Client: An arginine sits on a strand just after a phenylalanine in my target, the pyrroloquinoline quinone biosynthesis protein PqqD from Streptomyces. I have an 88-residue minibinder to vary against it.

Target sequence: MTAASVGPSDVPRRSLGFRVRQVGSGLVIGFRDQALELSGSAELIYRCVDGHRTVEAVAAVVAAEYGINQAQAVADAAEFIGELAALGILTIQDV

Starting binder: MSEEIRRQLEEFLRFIDLVEGSEEIDENPDTEEDRERVRRLERELEEVVRRGDVEAARELIRRLRGALFSVGFESIREMKRFVRRLLQ

Structure prediction before any mutation:
Amino acid sequence: MTAASVGPSDVPRRSLGFRVRQVGSGLVIGFRDQALELSGSAELIYRCVDGHRTVEAVAAVVAAEYGINQAQAVADAAEFIGELAALGILTIQDV
Amino acid sequence: MSEEIRRQLEEFLRFIDLVEGSEEIDENPDTEEDRERVRRLERELEEVVRRGDVEAARELIRRLRGALFSVGFESIREMKRFVRRLLQ
Repeated sequence: MTAASVGPSDVPRRSLGFRVRQVGSGLVIGFRDQALELSGSAELIYRCVDGHRTVEAVAAVVAAEYGINQAQAVADAAEFIGELAALGILTIQDV
Repeated sequence: MSEEIRRQLEEFLRFIDLVEGSEEIDENPDTEEDRERVRRLERELEEVVRRGDVEAARELIRRLRGALFSVGFESIREMKRFVRRLLQ
């Protein structure tokens, strides 16, 4: 199945059925016999996805924290959220 | 049991303790598929430990470290007991 295009107005949420733990300085998401480690901006994006924020709102938090422009932060967040959505870890809600 | 395998298992036990003490971000139940994957890997690890296959043990421990993140608290506790039994 092709990955859905994720845009700034989309509202992602965390999917049920995945286990996420804070380990050391980052997050770890279990996926079969693998562990997806999130740190830095990836961790921040994941933590900001709350089922209420748009991708653009998530990106605004990232832009402020890392001192990057909003357009770049939106592109980065949309790409990462899209990757997690393709794995089923995040779900893009209907508007 | 070879000394290298013992060291690997002891290190793995400390890792399980770290994960057991970690903060869970959500409370989703694990699946039977994930629990069965862990049980299969544990059976394989027990066999390679008995025969002293250091490289096979290292690989199975690596896979169990990953699978540990897909199961809930009860399965983590069970894995800890399993490793303790292997160590004596």

Consultant: The structures and outcomes here are all computer predictions of binding, not measurements. Every replacement is in the binder, and each mutant is compared with the parent sequence, the best design so far. The starting binder has no reliably predicted position on the target.

Client: So loop residues Ile25 and Val71, and Ser70 in helix 3, have no known contacts. Would you tag p.Ile25Leu/p.Ser70Asn/p.Val71Leu better, worse or a tie?

Consultant: Worse, as predicted. Two aliphatic side chains change shape and a polar one grows, but the binder remains unplaced, so no contact explains the decline.

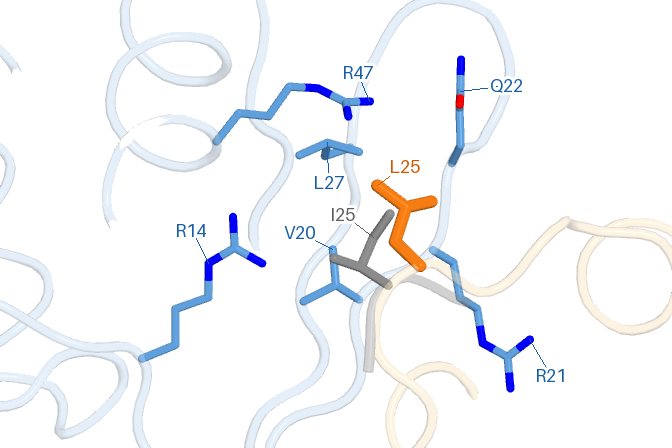
Binder p.Ile25Leu near target Val20, Arg21 and Gln22; in the close-ups, old side chains are gray, new ones orange and target residues blue. The close-ups each come from a single predicted structure, whose polar contacts are dashed; the description keeps to bonds found in a majority of the models.

Client: Asn28 and Gly72 lie in loops and Phe82 in helix 4, all without assigned partners. What happens to binding with p.Asn28Gly/p.Gly72Ser/p.Phe82Leu?

Consultant: Predicted binding is roughly unchanged. One loop gains a flexible glycine and another loses one, with no convincing complex emerging. The parent sequence stays.

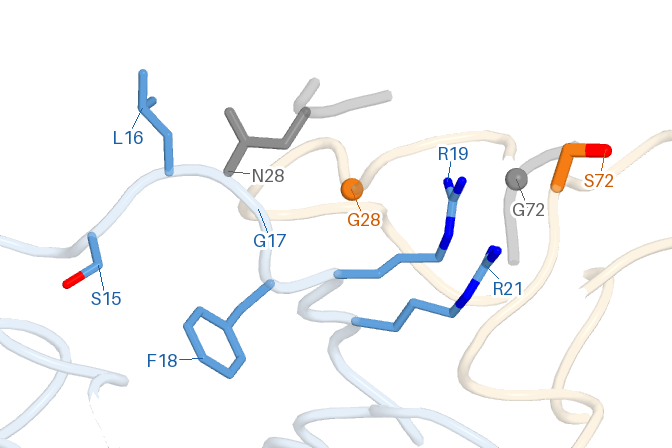
Binder p.Asn28Gly/p.Gly72Ser with target Gly17, Phe18, Arg19 and Arg21.

Client: Arg37 in helix 2 is as unplaced as Val71. How does p.Arg37Trp/p.Val71Tyr stack up against the parent sequence?

Consultant: Behind it in the prediction. Large aromatics offer surface to bury, but these find no dependable site on the target.

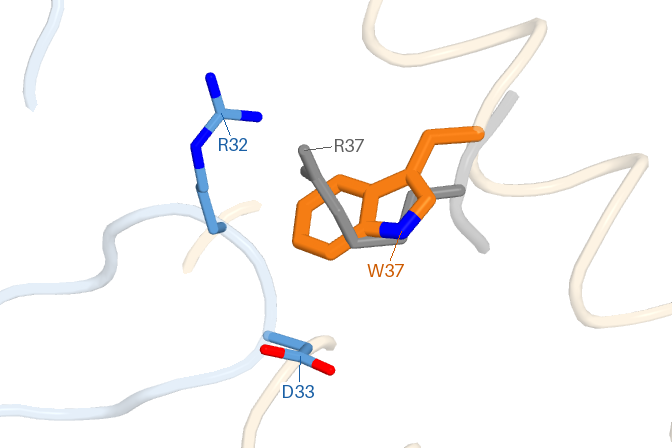
Binder p.Arg37Trp with target Arg32 and Asp33.

Client: Loop residue Asp30 and helix 2 residue Glu33 have no established contacts. Is p.Asp30Phe/p.Glu33Thr better, worse or tied?

Consultant: Computed to be worse, and still unplaced. Removing two negative charges may be unhelpful against an arginine-rich target, though that is only a guess.

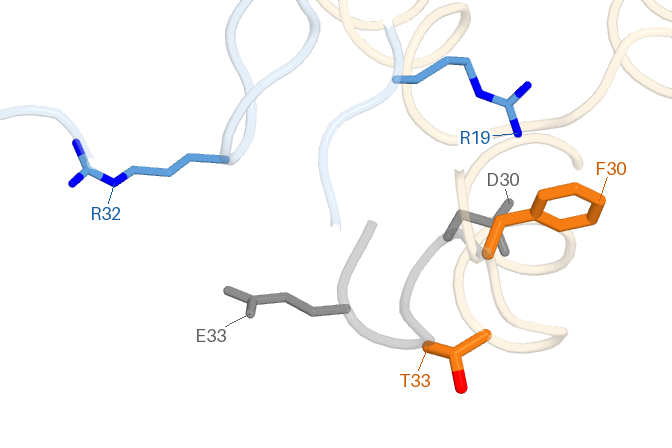
Binder p.Asp30Phe/p.Glu33Thr with target Arg19 and Arg32.

Client: Partners are also unknown for Val19 in helix 1 and Phe69 in helix 3. What does p.Val19Gly/p.Phe69Ile do to binding?

Consultant: It is expected to weaken, with the docking still uncertain. Both replacements shed hydrophobic bulk, and glycine tends to loosen helices, so either could contribute.

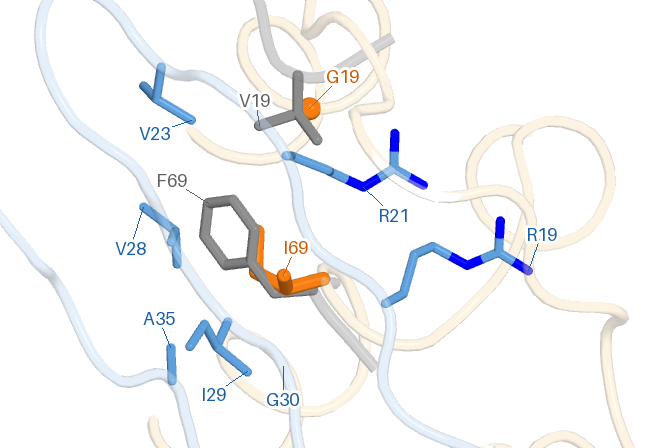
Binder p.Val19Gly/p.Phe69Ile with target Arg21, Val23, Val28 and Ala35.

Client: Take Phe69 with its neighbor Ser70, whose contacts are equally undefined. Where does p.Phe69Lys/p.Ser70Trp stand?

Consultant: Behind the parent sequence in the model. A charge replaces a ring and a bulky ring replaces a small hydroxyl side chain, but there is no trustworthy interface to show which matters.

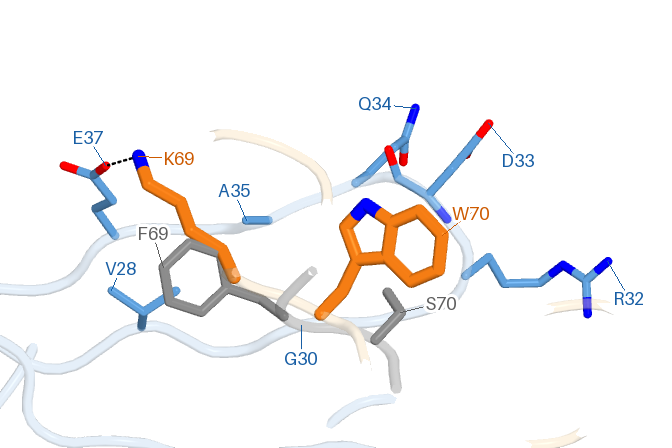
Binder p.Phe69Lys/p.Ser70Trp with target Val28, Gly30, Arg32 and Asp33.

Client: Leu18 in helix 1, like Glu33 and Val71, has no identified partner. Which tag goes on p.Leu18Phe/p.Glu33Asn/p.Val71Ala?

Consultant: Worse, by prediction. The mutant adds a ring, drops a charge and trims a loop side chain. Its placement is unresolved, and so is the cause.

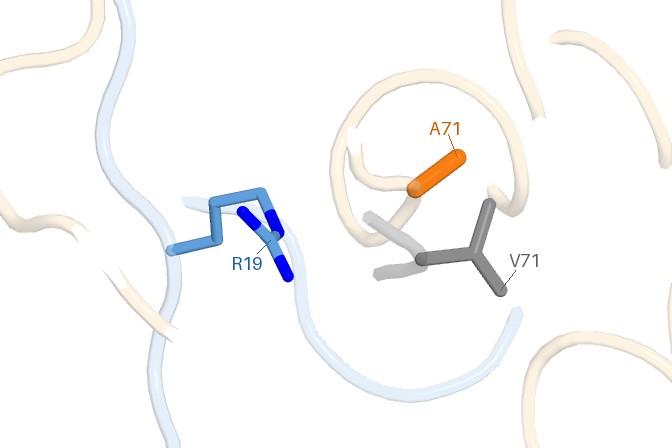
Binder p.Val71Ala with target Arg19.

Client: Back to Asn28 and Ser70, with no defined contacts. What happens with p.Asn28Glu/p.Ser70Ala?

Consultant: Nothing much to predicted binding, so the parent sequence stays. Contacts do appear: Glu28 and Ala70 each hydrogen-bond through their backbone to target Arg19. Those bonds bring no clear gain.

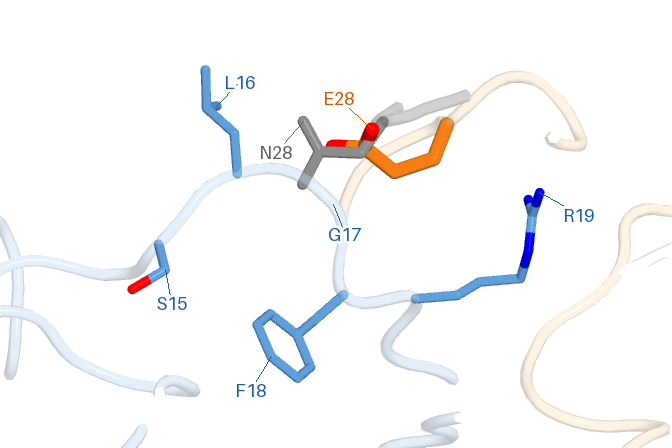
Binder p.Asn28Glu with target Gly17, Phe18 and Arg19.

Client: Neither Asp30 nor Arg63, in helix 3, has a settled partner. How does p.Asp30Lys/p.Arg63Ser compare?

Consultant: It trails in the prediction. One charge is reversed and another removed, and the model cannot place the binder well enough to reveal a reason.

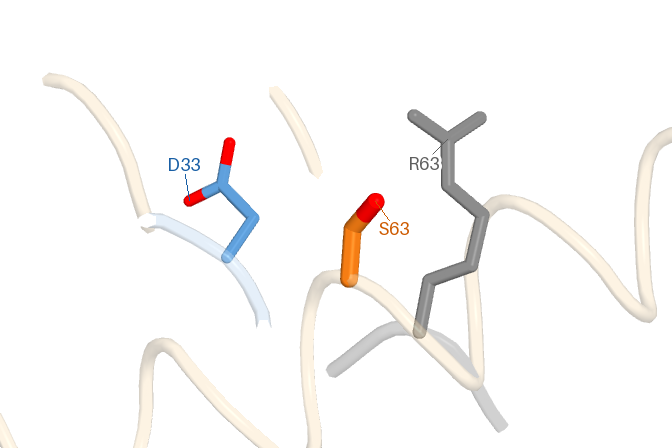
Binder p.Arg63Ser with target Asp33.

Client: Asp34 in helix 2 lacks known contacts, as Asn28 does. Better, worse or tie for p.Asn28Phe/p.Asp34Glu?

Consultant: Far better, as predicted, and it becomes the parent sequence. Phe28 lies against target Gly17, Phe18 and Arg19, and its backbone hydrogen-bonds to that arginine. Glu34 forms a salt bridge with the same arginine.

The ring probably supplies a broad packing surface that glycine and glutamate could not, while the extra methylene at position 34 may bring the carboxylate within reach. The two arrive together, so neither gets sole credit.

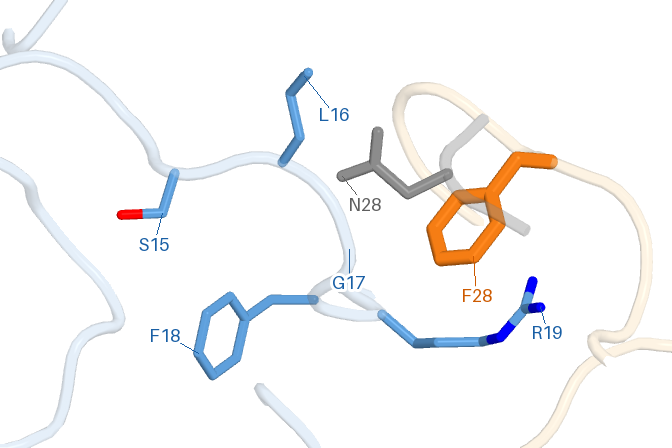
Binder p.Asn28Phe with target Gly17, Phe18 and Arg19.

Client: Phe28 now covers that patch. Ser70 rests on target Gly30, Phe31 and Arg32, hydrogen-bonding to the backbone of the last. What happens to binding with p.Phe28Leu/p.Ser70Lys?

Consultant: Predicted binding gets far weaker, and the model loses its firm placement of the binder. Leucine may fit the patch less well than a flat ring. Lysine may crowd the close backbone contact, and it puts a positive charge near target Arg32.

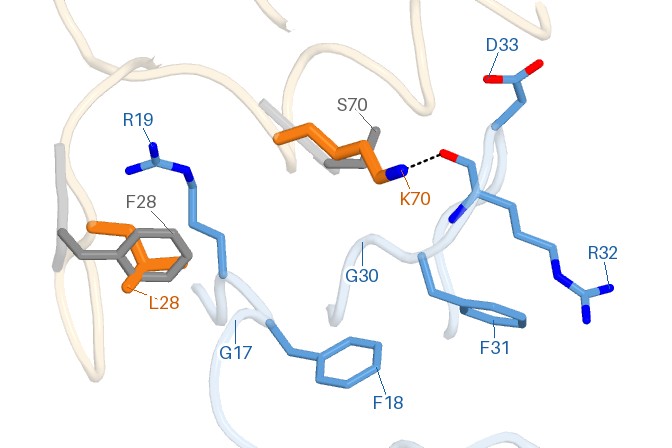
Binder p.Phe28Leu/p.Ser70Lys with target Phe18, Arg19, Phe31 and Arg32.

Client: In helix 3, Arg63 forms a salt bridge with target Asp33, and Ala67 packs against it. Phe73 in helix 4 only grazes target Arg21. How does p.Arg63Lys/p.Ala67Phe/p.Phe73Tyr stack up?

Consultant: Ahead in the prediction, so all three carry forward. Tyr73 packs against target Arg21 and hydrogen-bonds to it, and binder Ser22 gains packing there too. Lys63 and Phe67 just brush target Asp33, and the salt bridge is gone. A tighter hold on the arginine, helped by the new hydroxyl, plausibly outweighs that loss, though no mutant isolates it.

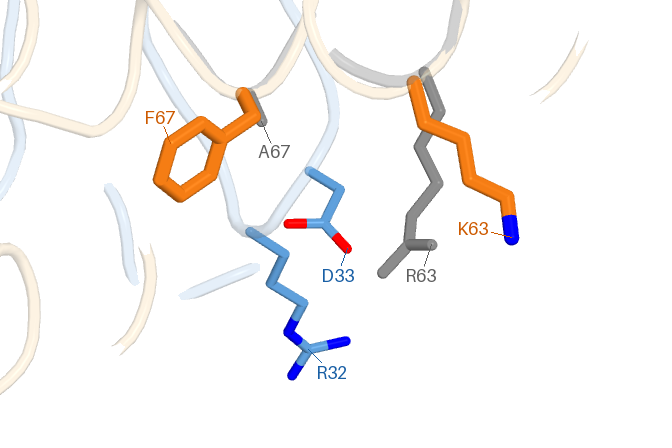
Binder p.Arg63Lys/p.Ala67Phe with target Arg32 and Asp33.

Client: Loop residue Glu23 pairs backbone to backbone with target Gln22. The backbone of Pro29, also in a loop, bonds to target Arg19, which Glu34 holds by its salt bridge. How would you tag p.Glu23Ile/p.Pro29Met/p.Glu34Ile?

Consultant: Far worse by prediction, with no reliable complex left. Isoleucine cannot make the salt bridge. Backbone bonds can survive a side-chain swap in principle, but losing proline's rigidity may let the loop drift out of position.

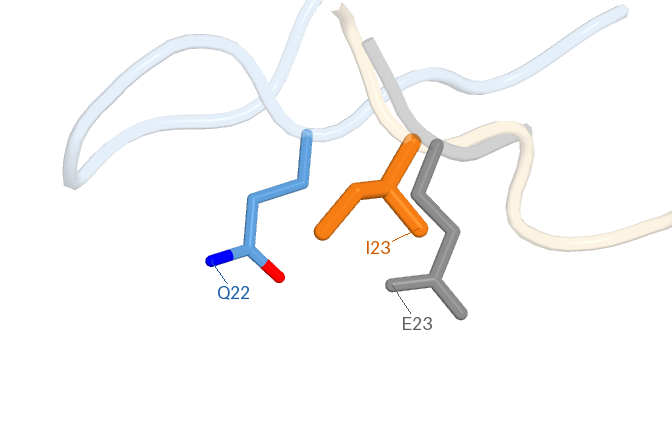
Binder p.Glu23Ile with target Gln22.

Client: Loop residue Ser22 packs on target Arg21 and hydrogen-bonds to it through both backbone and side chain. Nearby Glu24 packs against target Arg19 and Arg21, forming salt bridges with both. What follows from p.Ser22Thr/p.Glu24Leu?

Consultant: Binding is expected to weaken. Thr22 keeps the side-chain bond and packing and also reaches target Val23, but loses the backbone bond. Leu24 touches both arginines without salt bridges. Binder Val19 gains packing on target Arg21, and binder Val71 a backbone bond to it. These additions apparently cannot make up for the lost polar interactions.

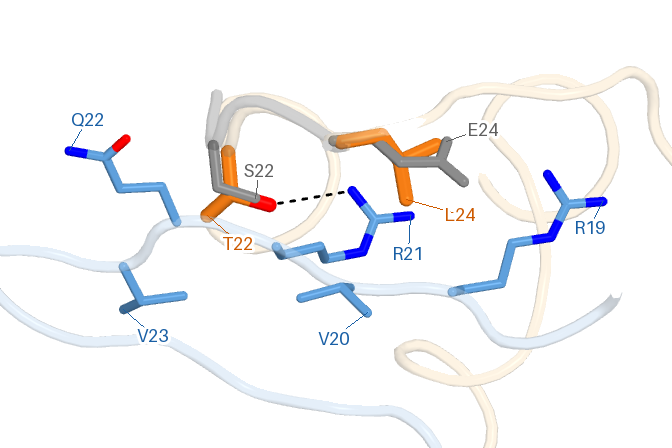
Binder p.Ser22Thr/p.Glu24Leu with target Arg19, Arg21 and Val23.

Client: The backbone of binder Val19 hydrogen-bonds to target Arg21, while Gly72 lightly contacts target Arg19 and Arg21. How does p.Val19Glu/p.Gly72Glu measure up?

Consultant: Far behind in the prediction, and the binder no longer docks convincingly. Acids might seem natural beside arginines, but position matters. Valine may support the binder's own packing, and position 72 may lack room for a long charged side chain.

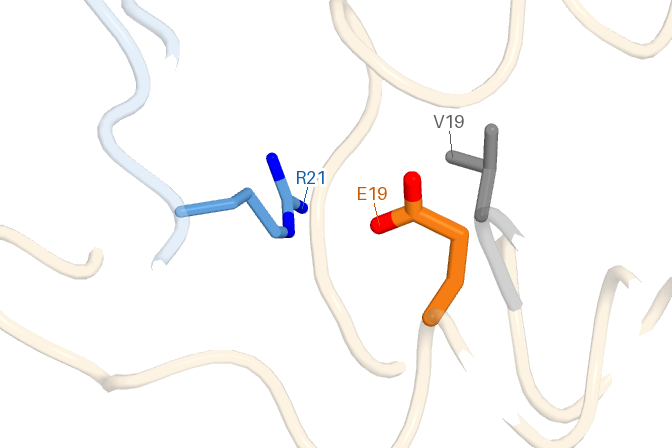
Binder p.Val19Glu with target Arg21.

Client: Phe15 in helix 1 and Glu78 in helix 4 make no persistent contact with the target. Is p.Phe15His/p.Glu78Arg better, worse or tied?

Consultant: Better, as computed, and both are kept. Neither new residue steadily touches the target either. Elsewhere, binder Arg37 gains a hydrogen bond to the backbone of target Arg32, and binder Phe69 gains packing on target Val23. The helices may settle differently, but the contacts do not show how.

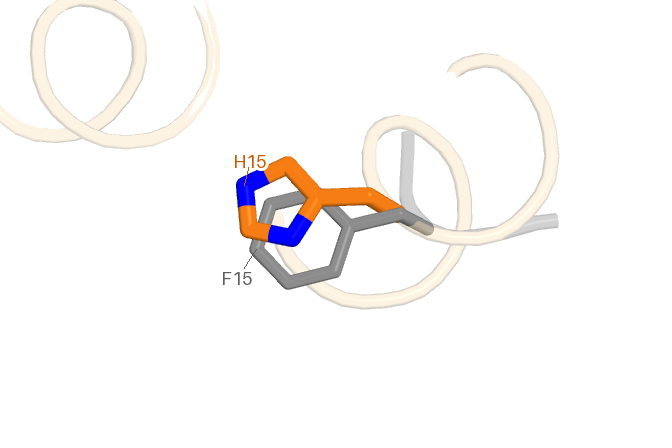
Binder p.Phe15His, with no target residue close enough to be drawn.

Client: Which design is best overall?

Consultant: That last mutant, which carries p.Phe15His/p.Asn28Phe/p.Asp34Glu/p.Arg63Lys/p.Ala67Phe/p.Phe73Tyr/p.Glu78Arg. It is predicted to bind far better than the start, with a confidently modelled interface.

Final binder: MSEEIRRQLEEFLRHIDLVEGSEEIDEFPDTEEERERVRRLERELEEVVRRGDVEAARELIRKLRGFLFSVGYESIRRMKRFVRRLLQ

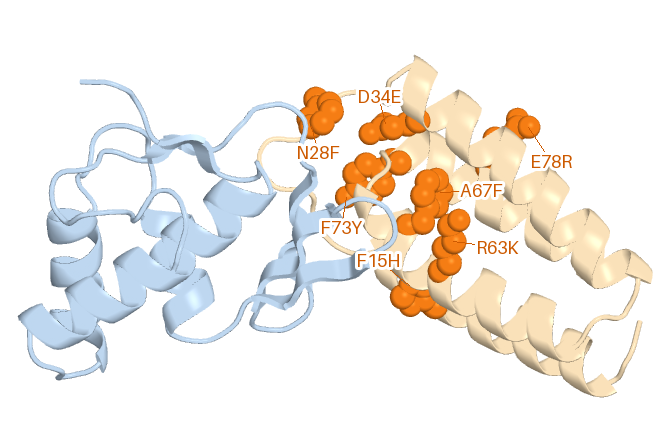
The final complex, with the target pale blue, the binder pale orange and side chains that differ from the start as orange spheres.

Client: What does this target want from a binder?

Consultant: The predictions favor surrounding two target arginines with well-placed acids, rings and hydrogen bonds. Target Arg19 takes salt bridges from binder Glu24 and Glu34, plus backbone bonds from binder Phe28 and Pro29, with the Phe28 ring covering the adjacent patch. Target Arg21 shares Glu24 and takes bonds from the hydroxyls of binder Ser22 and Tyr73 and the backbone of binder Val19. Binder Glu23 and Ile25 pair their backbones with target Gln22 and Val20, as a neighboring strand would.

On helix 3, the modelled interface has aromatic Phe69 against target Arg21, Val23, Val28 and Ala35, and Phe67 against target Asp33. Small, polar Ser70 bonds to the backbone of target Phe31 and Arg32.

The predictions disfavor mutants that trade the binder's acids at 24 or 34 for hydrophobic residues, remove the rings at 28 or 69, put bulk at 70, or add charge at 19 and 72. Each warning comes from combined replacements, so the share of any single position remains an inference.